The target is a bacterial plasmid maintenance system killer protein, the toxin of a toxin–antitoxin pair. The site is a mostly helical surface with adjoining loops, and the binder is a nanobody. A structure prediction model supplies all the structures and binding outcomes here; none is measured.

Target sequence: MIRTIKHTGLKRLFERDETKGLPADKIKRIKAILFALETATSPEQLNLFPGARVHPLKGDLKGYWSASVSGNWRIIFRYDEGDVYDVDLVDYH

Starting nanobody: QLQLVESGGGLVQAGGSMRLSCAASRNIAGFSVGWHRQAPGKQRELVAYISRTRTKYADSVKGRFTISRDNTKNTVYLQMNSLKVEDTAVYYCAALDFPDQEVYWGQGTQVTVSS

Predicted starting complex, target first:
């Protein structure tokens, strides 16, 4: 289950279905990823989405996982025994 | 598109049982389907989830609630036993199709547990 969300726009979307602060053309995929994170039994389950390229992160983000939204946009999160923490939306370029 | 219609809600006494149904307008065998609930003044929370291979339950309902599905009827069920006043909420059915990246929601069914 999702326990914490860092990104204000994601938190708003998850809690109140409000899209402010999020790219309009990505809302559908973001909603689907959040729904899948709520129910996830492993981070790799998100690879059922086309082009998600789910993988663990290294260095300062060790313990985080990445799932691609589109282009360089990622949802990153920590995963621990069925729970998801510190969900964030980041742009890598 | 997919339509989801919940039914089976109503008034029940604490300690009682109730079965919710989520009827889908088409085949959902490959979908991930969950029951969520929202009590007054609270956030919507996942209650139970079923996919092709797995089920998952919120800690507050483990051992009391059972999710199941009948793919021949395009229907997902939530069997709720040993109901508590704290289970009072609107219950929503939701389904995810991974290829379409679409989440579908029903309109909800009220469950009221009286002491």

Numbering runs sequentially along each chain, with no antibody scheme applied. On the target, A32, F35, A36, L48 and F49 form a hydrophobic patch, flanked by basic K28 and R29 and by a more polar stretch from E38 to Q45. The starting nanobody covers the patch with CDR3 and nearby framework residues, while CDR2 meets the polar stretch. Each design is made from, and compared with, the best so far, called the baseline.

The first design carries S32F in CDR1, where the serine only grazes target F35. Predicted affinity rises, and this becomes the baseline. The phenylalanine rests against target Q45 and L48, and binder Y49 gains a hydrogen bond to the backbone of target T39. The ring probably fills space that serine leaves empty.

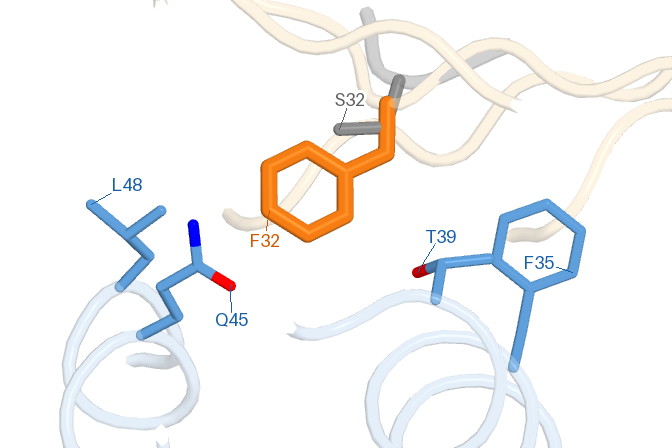
S32F near target F35, T39, Q45 and L48, with the old side chain gray, the new one orange and target residues blue. Each close-up shows one of several predicted models, with close polar atoms joined by dashes; the text counts only contacts that most of the models share.

L96W+V103W enlarges two CDR3 side chains. Binder L96 sits among target A32, F35, A36 and F49, and binder V103 leans on target F35. Predicted affinity falls sharply. The nanobody cannot be placed with confidence, so there are no new contacts to read. Plausibly, there is too little room against the helix for one or both indoles.

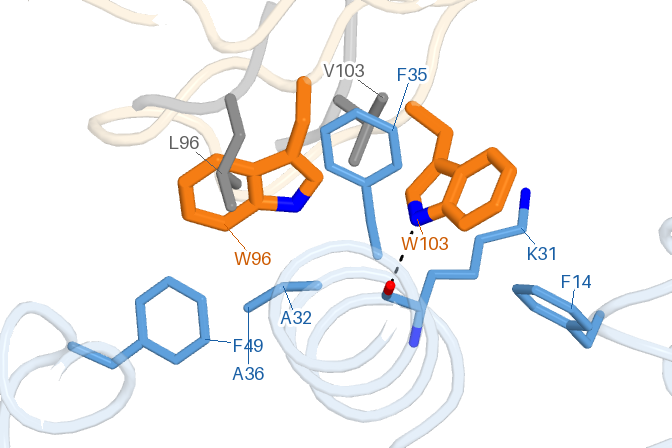
L96W+V103W with target K31, A32, F35, A36 and F49.

In Y57R+F98Y, the CDR2 tyrosine being replaced just brushes target M1, while the CDR3 phenylalanine lies against target A36, L48 and F49. The result is a fall in predicted affinity. Binder R57 finds no stable partner, whereas Y98 keeps the old packing and adds a hydrogen bond to target Q45. Burying a hydroxyl may cost more than that bond returns, but the arginine could equally be responsible.

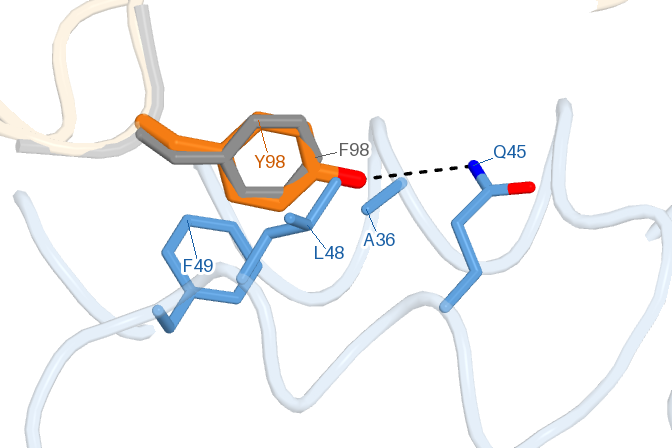
F98Y among target A36, Q45, L48 and F49.

Next comes R54S+D100L. In CDR2, R54 lies against target T41; in CDR3, D100 makes a backbone hydrogen bond to target K28. Predicted affinity rises substantially, and both mutations join S32F in the baseline. Binder S54 stays against target T41 and now hydrogen-bonds to it, while L100 preserves the backbone bond. Binder F32, Y49 and K56 gain contacts with target A40, F35 and the E38 backbone, respectively, though the bond from binder Y49 to target T39 goes. The small serine may let CDR2 settle closer, but its share cannot be separated from the leucine's.

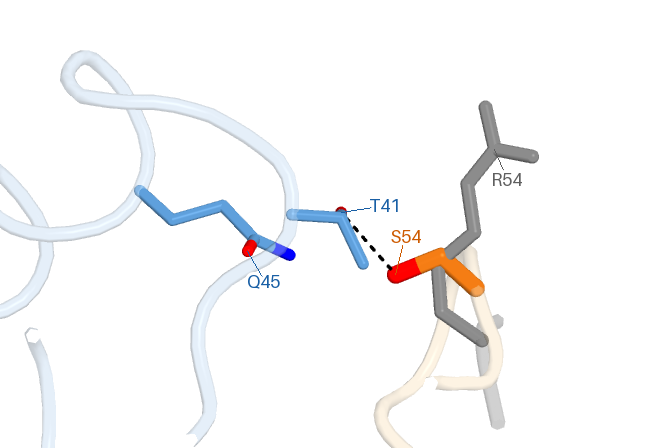
R54S beside target T41 and Q45.

F98R+P99A alters neighbors in CDR3: the ring that contacts target A36, L48 and F49, and a proline that skims target P50. Here predicted affinity drops steeply. Binder R98 still reaches target L48 and F49 but not A36, A99 has no consistent contact, and binder F32 and Y49 lose packing too. A charged group likely suits this hydrophobic patch poorly, and removing proline may also loosen the loop.

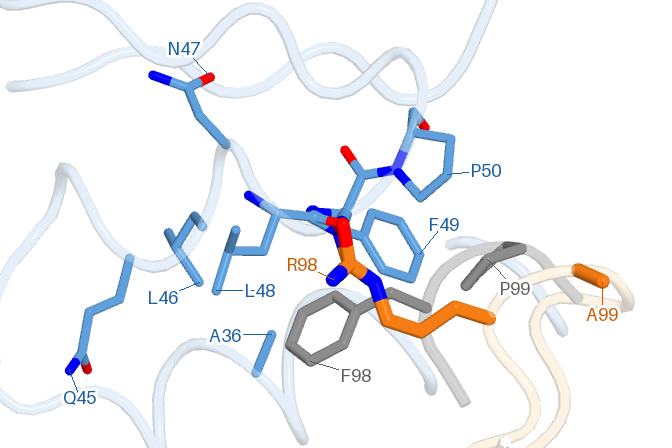
F98R+P99A with target A36, L48, F49 and P50.

Y49K+K56A changes CDR2. Binder Y49 rests on target F35 and T39, while binder K56 lies along target T39 and T41 and hydrogen-bonds to the backbone at E38, A40 and G82. A large fall in predicted affinity follows. The alanine makes no lasting contact. The new K49 takes over the bonds to target E38 and A40, but not G82, and some framework packing is lost. Apparently a lysine at 49 cannot stand in for the original pair.

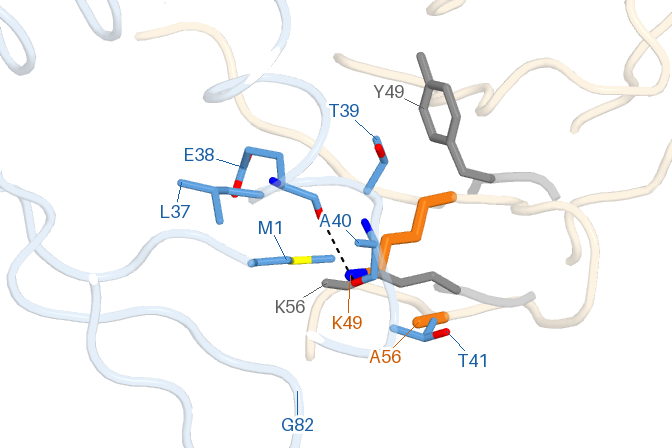
Y49K+K56A near target E38, T39, A40, T41 and G82.

Y49W+F98W puts tryptophan in place of the binder tyrosine on target F35 and T39, and of the phenylalanine on target A36, L48 and F49. Predicted affinity falls far below the baseline. No reliable binding arrangement emerges, so contacts cannot explain the loss, although excess bulk at either position is a reasonable guess.

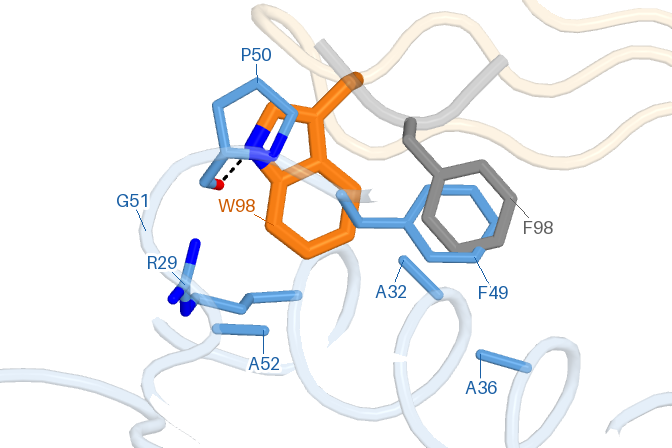
F98W with target R29, A32, A36, F49 and P50.

K56I+Q101E replaces the lysine that bonds to the target backbone, together with a CDR3 glutamine that hydrogen-bonds to target R29 and lies against R29 and F49. The pair lowers predicted affinity greatly. The nanobody moves on the target, leaving I56 against target L48 and E101 without a steady partner. Isoleucine's side chain cannot donate hydrogen bonds to carbonyls, so an anchor may be gone, though the glutamate may contribute as well.

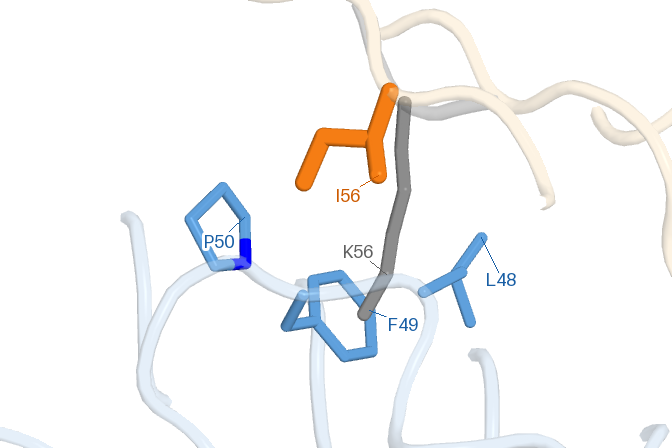
K56I near target L48, F49 and P50, with the old binder superimposed on the new pose.

S54T+A94M changes the serine bonded to target T41 and a CDR3 alanine tucked against target F35. Predicted affinity falls heavily. Binder T54 touches target T41 without the hydrogen bond, M94 holds no stable contact, and binder K56 loses its bond to target E38. Either larger side chain could be disturbing the close fit.

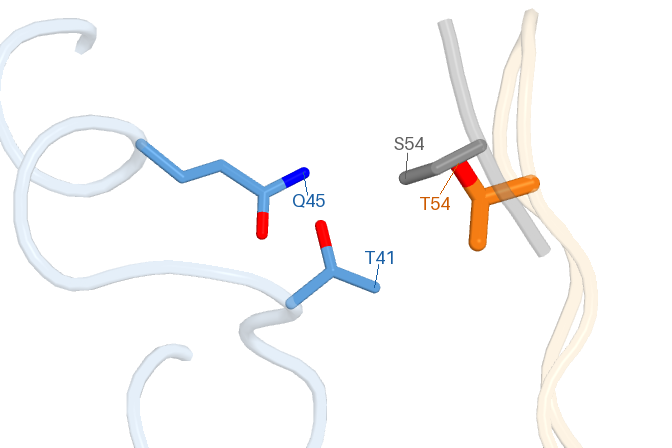
S54T beside target T41 and Q45.

P99S, on its own, replaces the CDR3 proline that lightly touches target P50. Predicted affinity is essentially unchanged, and the baseline keeps proline. Serine makes the same glancing contact, which suggests that the proline ring is dispensable and points toward arginine as the likelier problem in F98R+P99A.

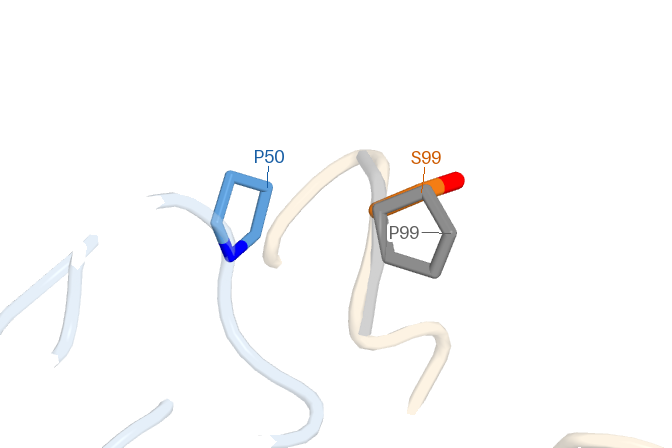
P99S next to target P50.

F32Y+E102Y introduces tyrosines in CDR1 and CDR3. In the current baseline, binder F32 contacts target T39, A40 and Q45, and binder E102 lies against target K28 in a salt bridge. There is a steep fall in predicted affinity. The modelled complex is too uncertain to interpret; tyrosine cannot keep the salt bridge, but this design alone cannot assign the loss.

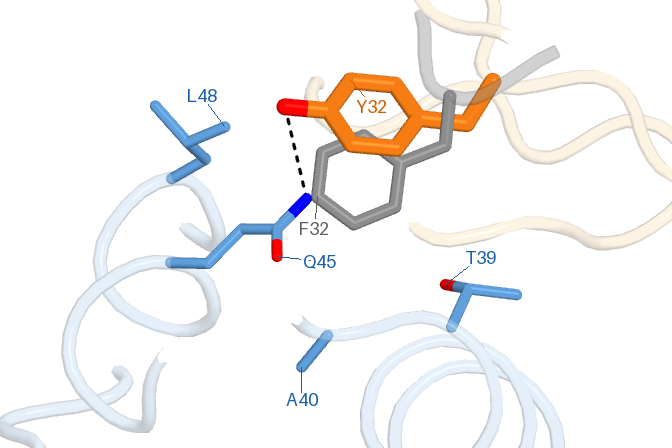
F32Y with target T39, A40, Q45 and L48.

Y49N+V103I shrinks the binder tyrosine that rests on target F35 and T39, and extends the valine that also meets F35. Predicted affinity rises, and both mutations enter the baseline. The asparagine keeps only target T39, while the isoleucine holds target F35 and reaches K31. The extra carbon may improve packing along the helix, although neither mutation is tested alone. In this setting, binder position 49 does not need an aromatic ring.

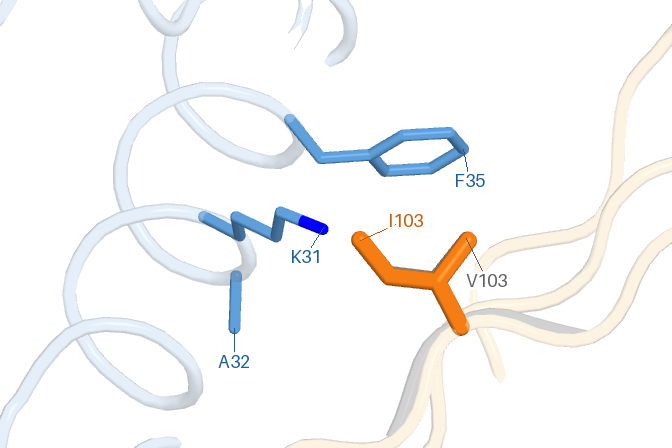
V103I beside target K31, A32 and F35.

F32Y now appears alone, adding a hydroxyl to the binder ring that contacts target T39, A40 and Q45. Predicted affinity falls. The tyrosine hydrogen-bonds to target Q45 and lies against Q45 and L48, giving up T39 and A40. Binder S51 also loses the hydrogen bond it makes to target Q45 in the baseline. The hydroxyl seems to trade one bond for another while drawing the ring off its seat.

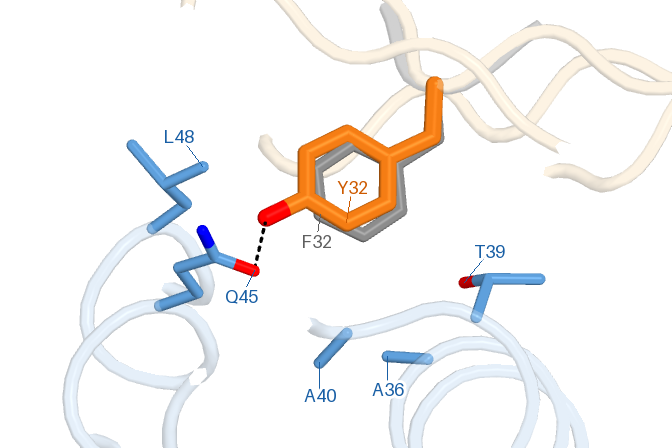
F32Y among target A36, T39, A40, Q45 and L48.

E102Y, also alone, replaces the binder glutamate paired with target K28. This brings a large drop in predicted affinity. The tyrosine still lies against the lysine, but the salt bridge is gone, and binder S51 and S54 lose their hydrogen bonds to target Q45 and T41. New contacts from binder F32 and N49 do not compensate. Charge pairing probably matters more here than packing.

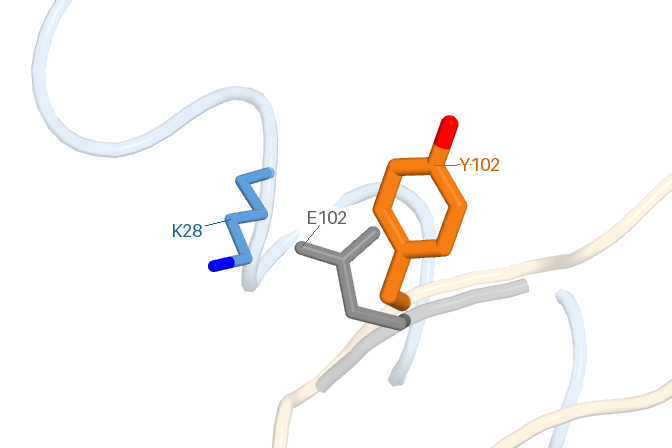
E102Y next to target K28.

I103F puts a ring where the binder isoleucine meets target K31 and F35. Predicted affinity falls markedly. The phenylalanine keeps target K31 but loses F35, binder H36 also parts from F35, and a baseline salt bridge between binder D59 and target R3 breaks. The ring may wedge the surfaces apart, consistent with the earlier design carrying tryptophan here.

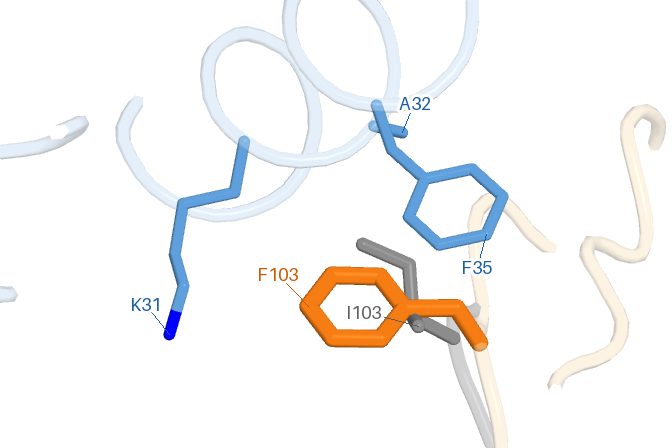
I103F beside target K31, A32 and F35.

F98Y+Q101E changes the binder ring on target A36, L48 and F49, and the glutamine that bonds to target R29 and touches F49. Predicted affinity falls a long way. Yet the tyrosine retains the packing, and the glutamate forms a salt bridge with target R29. Elsewhere, binder F32 loses target A40 and binder S51 its bond to target Q45. The contacts explain little of so large a fall; stripping water from a hydroxyl and a carboxylate beside the hydrophobic patch may be costly.

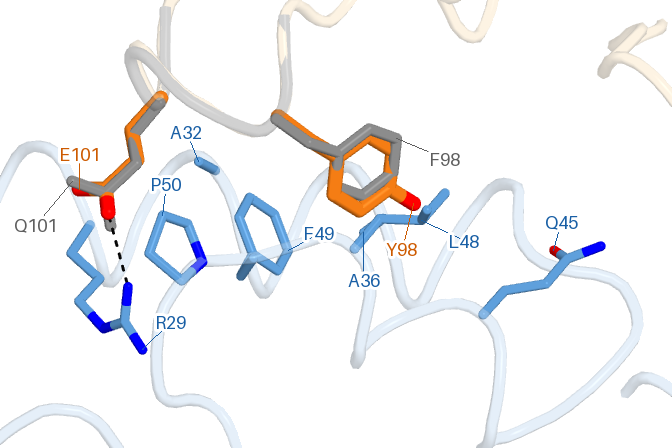
F98Y+Q101E with target R29, A36, Q45, L48 and F49.

The best design overall is S32F+Y49N+R54S+D100L+V103I. Its predicted affinity is far above that of the start, and its interface is modelled with confidence.

Final nanobody: QLQLVESGGGLVQAGGSMRLSCAASRNIAGFFVGWHRQAPGKQRELVANISRTSTKYADSVKGRFTISRDNTKNTVYLQMNSLKVEDTAVYYCAALDFPLQEIYWGQGTQVTVSS

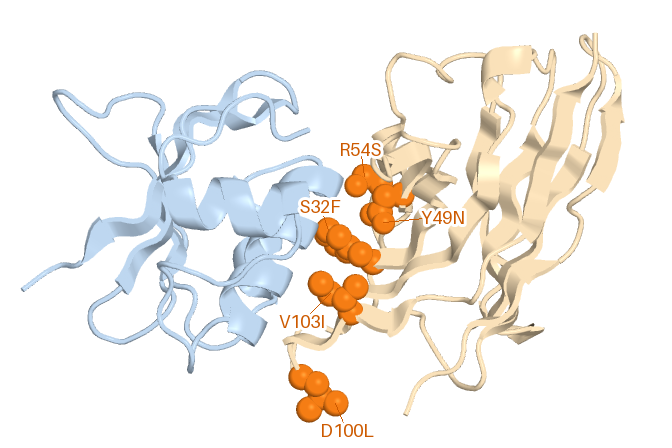
The whole final complex, with the target pale blue, the binder pale orange and side chains that differ from the start as orange spheres.

The predictions favor a binder that covers the target's hydrophobic patch, especially F35 and F49, with closely fitting side chains: small A94, aliphatic L96 and I103, and aromatic F98, supported by framework H36 and W105. At binder position 32, phenylalanine is preferred to both serine and tyrosine.

Around that core, they favor well-placed polar groups on the binder: K56 for the target backbone at E38, A40 and G82, serines at 51 and 54 for target Q45 and T41, neutral Q101 for target R29, and acidic E102 for target K28. Binder N49 and L100 belong to favored pairs, with their individual contributions unresolved, and position 99 accepts proline or serine.

The clearest things to avoid in the binder are an aromatic ring at 103, a ring hydroxyl at 32 and loss of the salt bridge at 102. Paired mutations argue, less directly, against extra bulk at 94 or 96, a larger or more polar residue at 98, and replacing K56. On this surface, an added hydrogen bond or salt bridge does not by itself raise predicted affinity.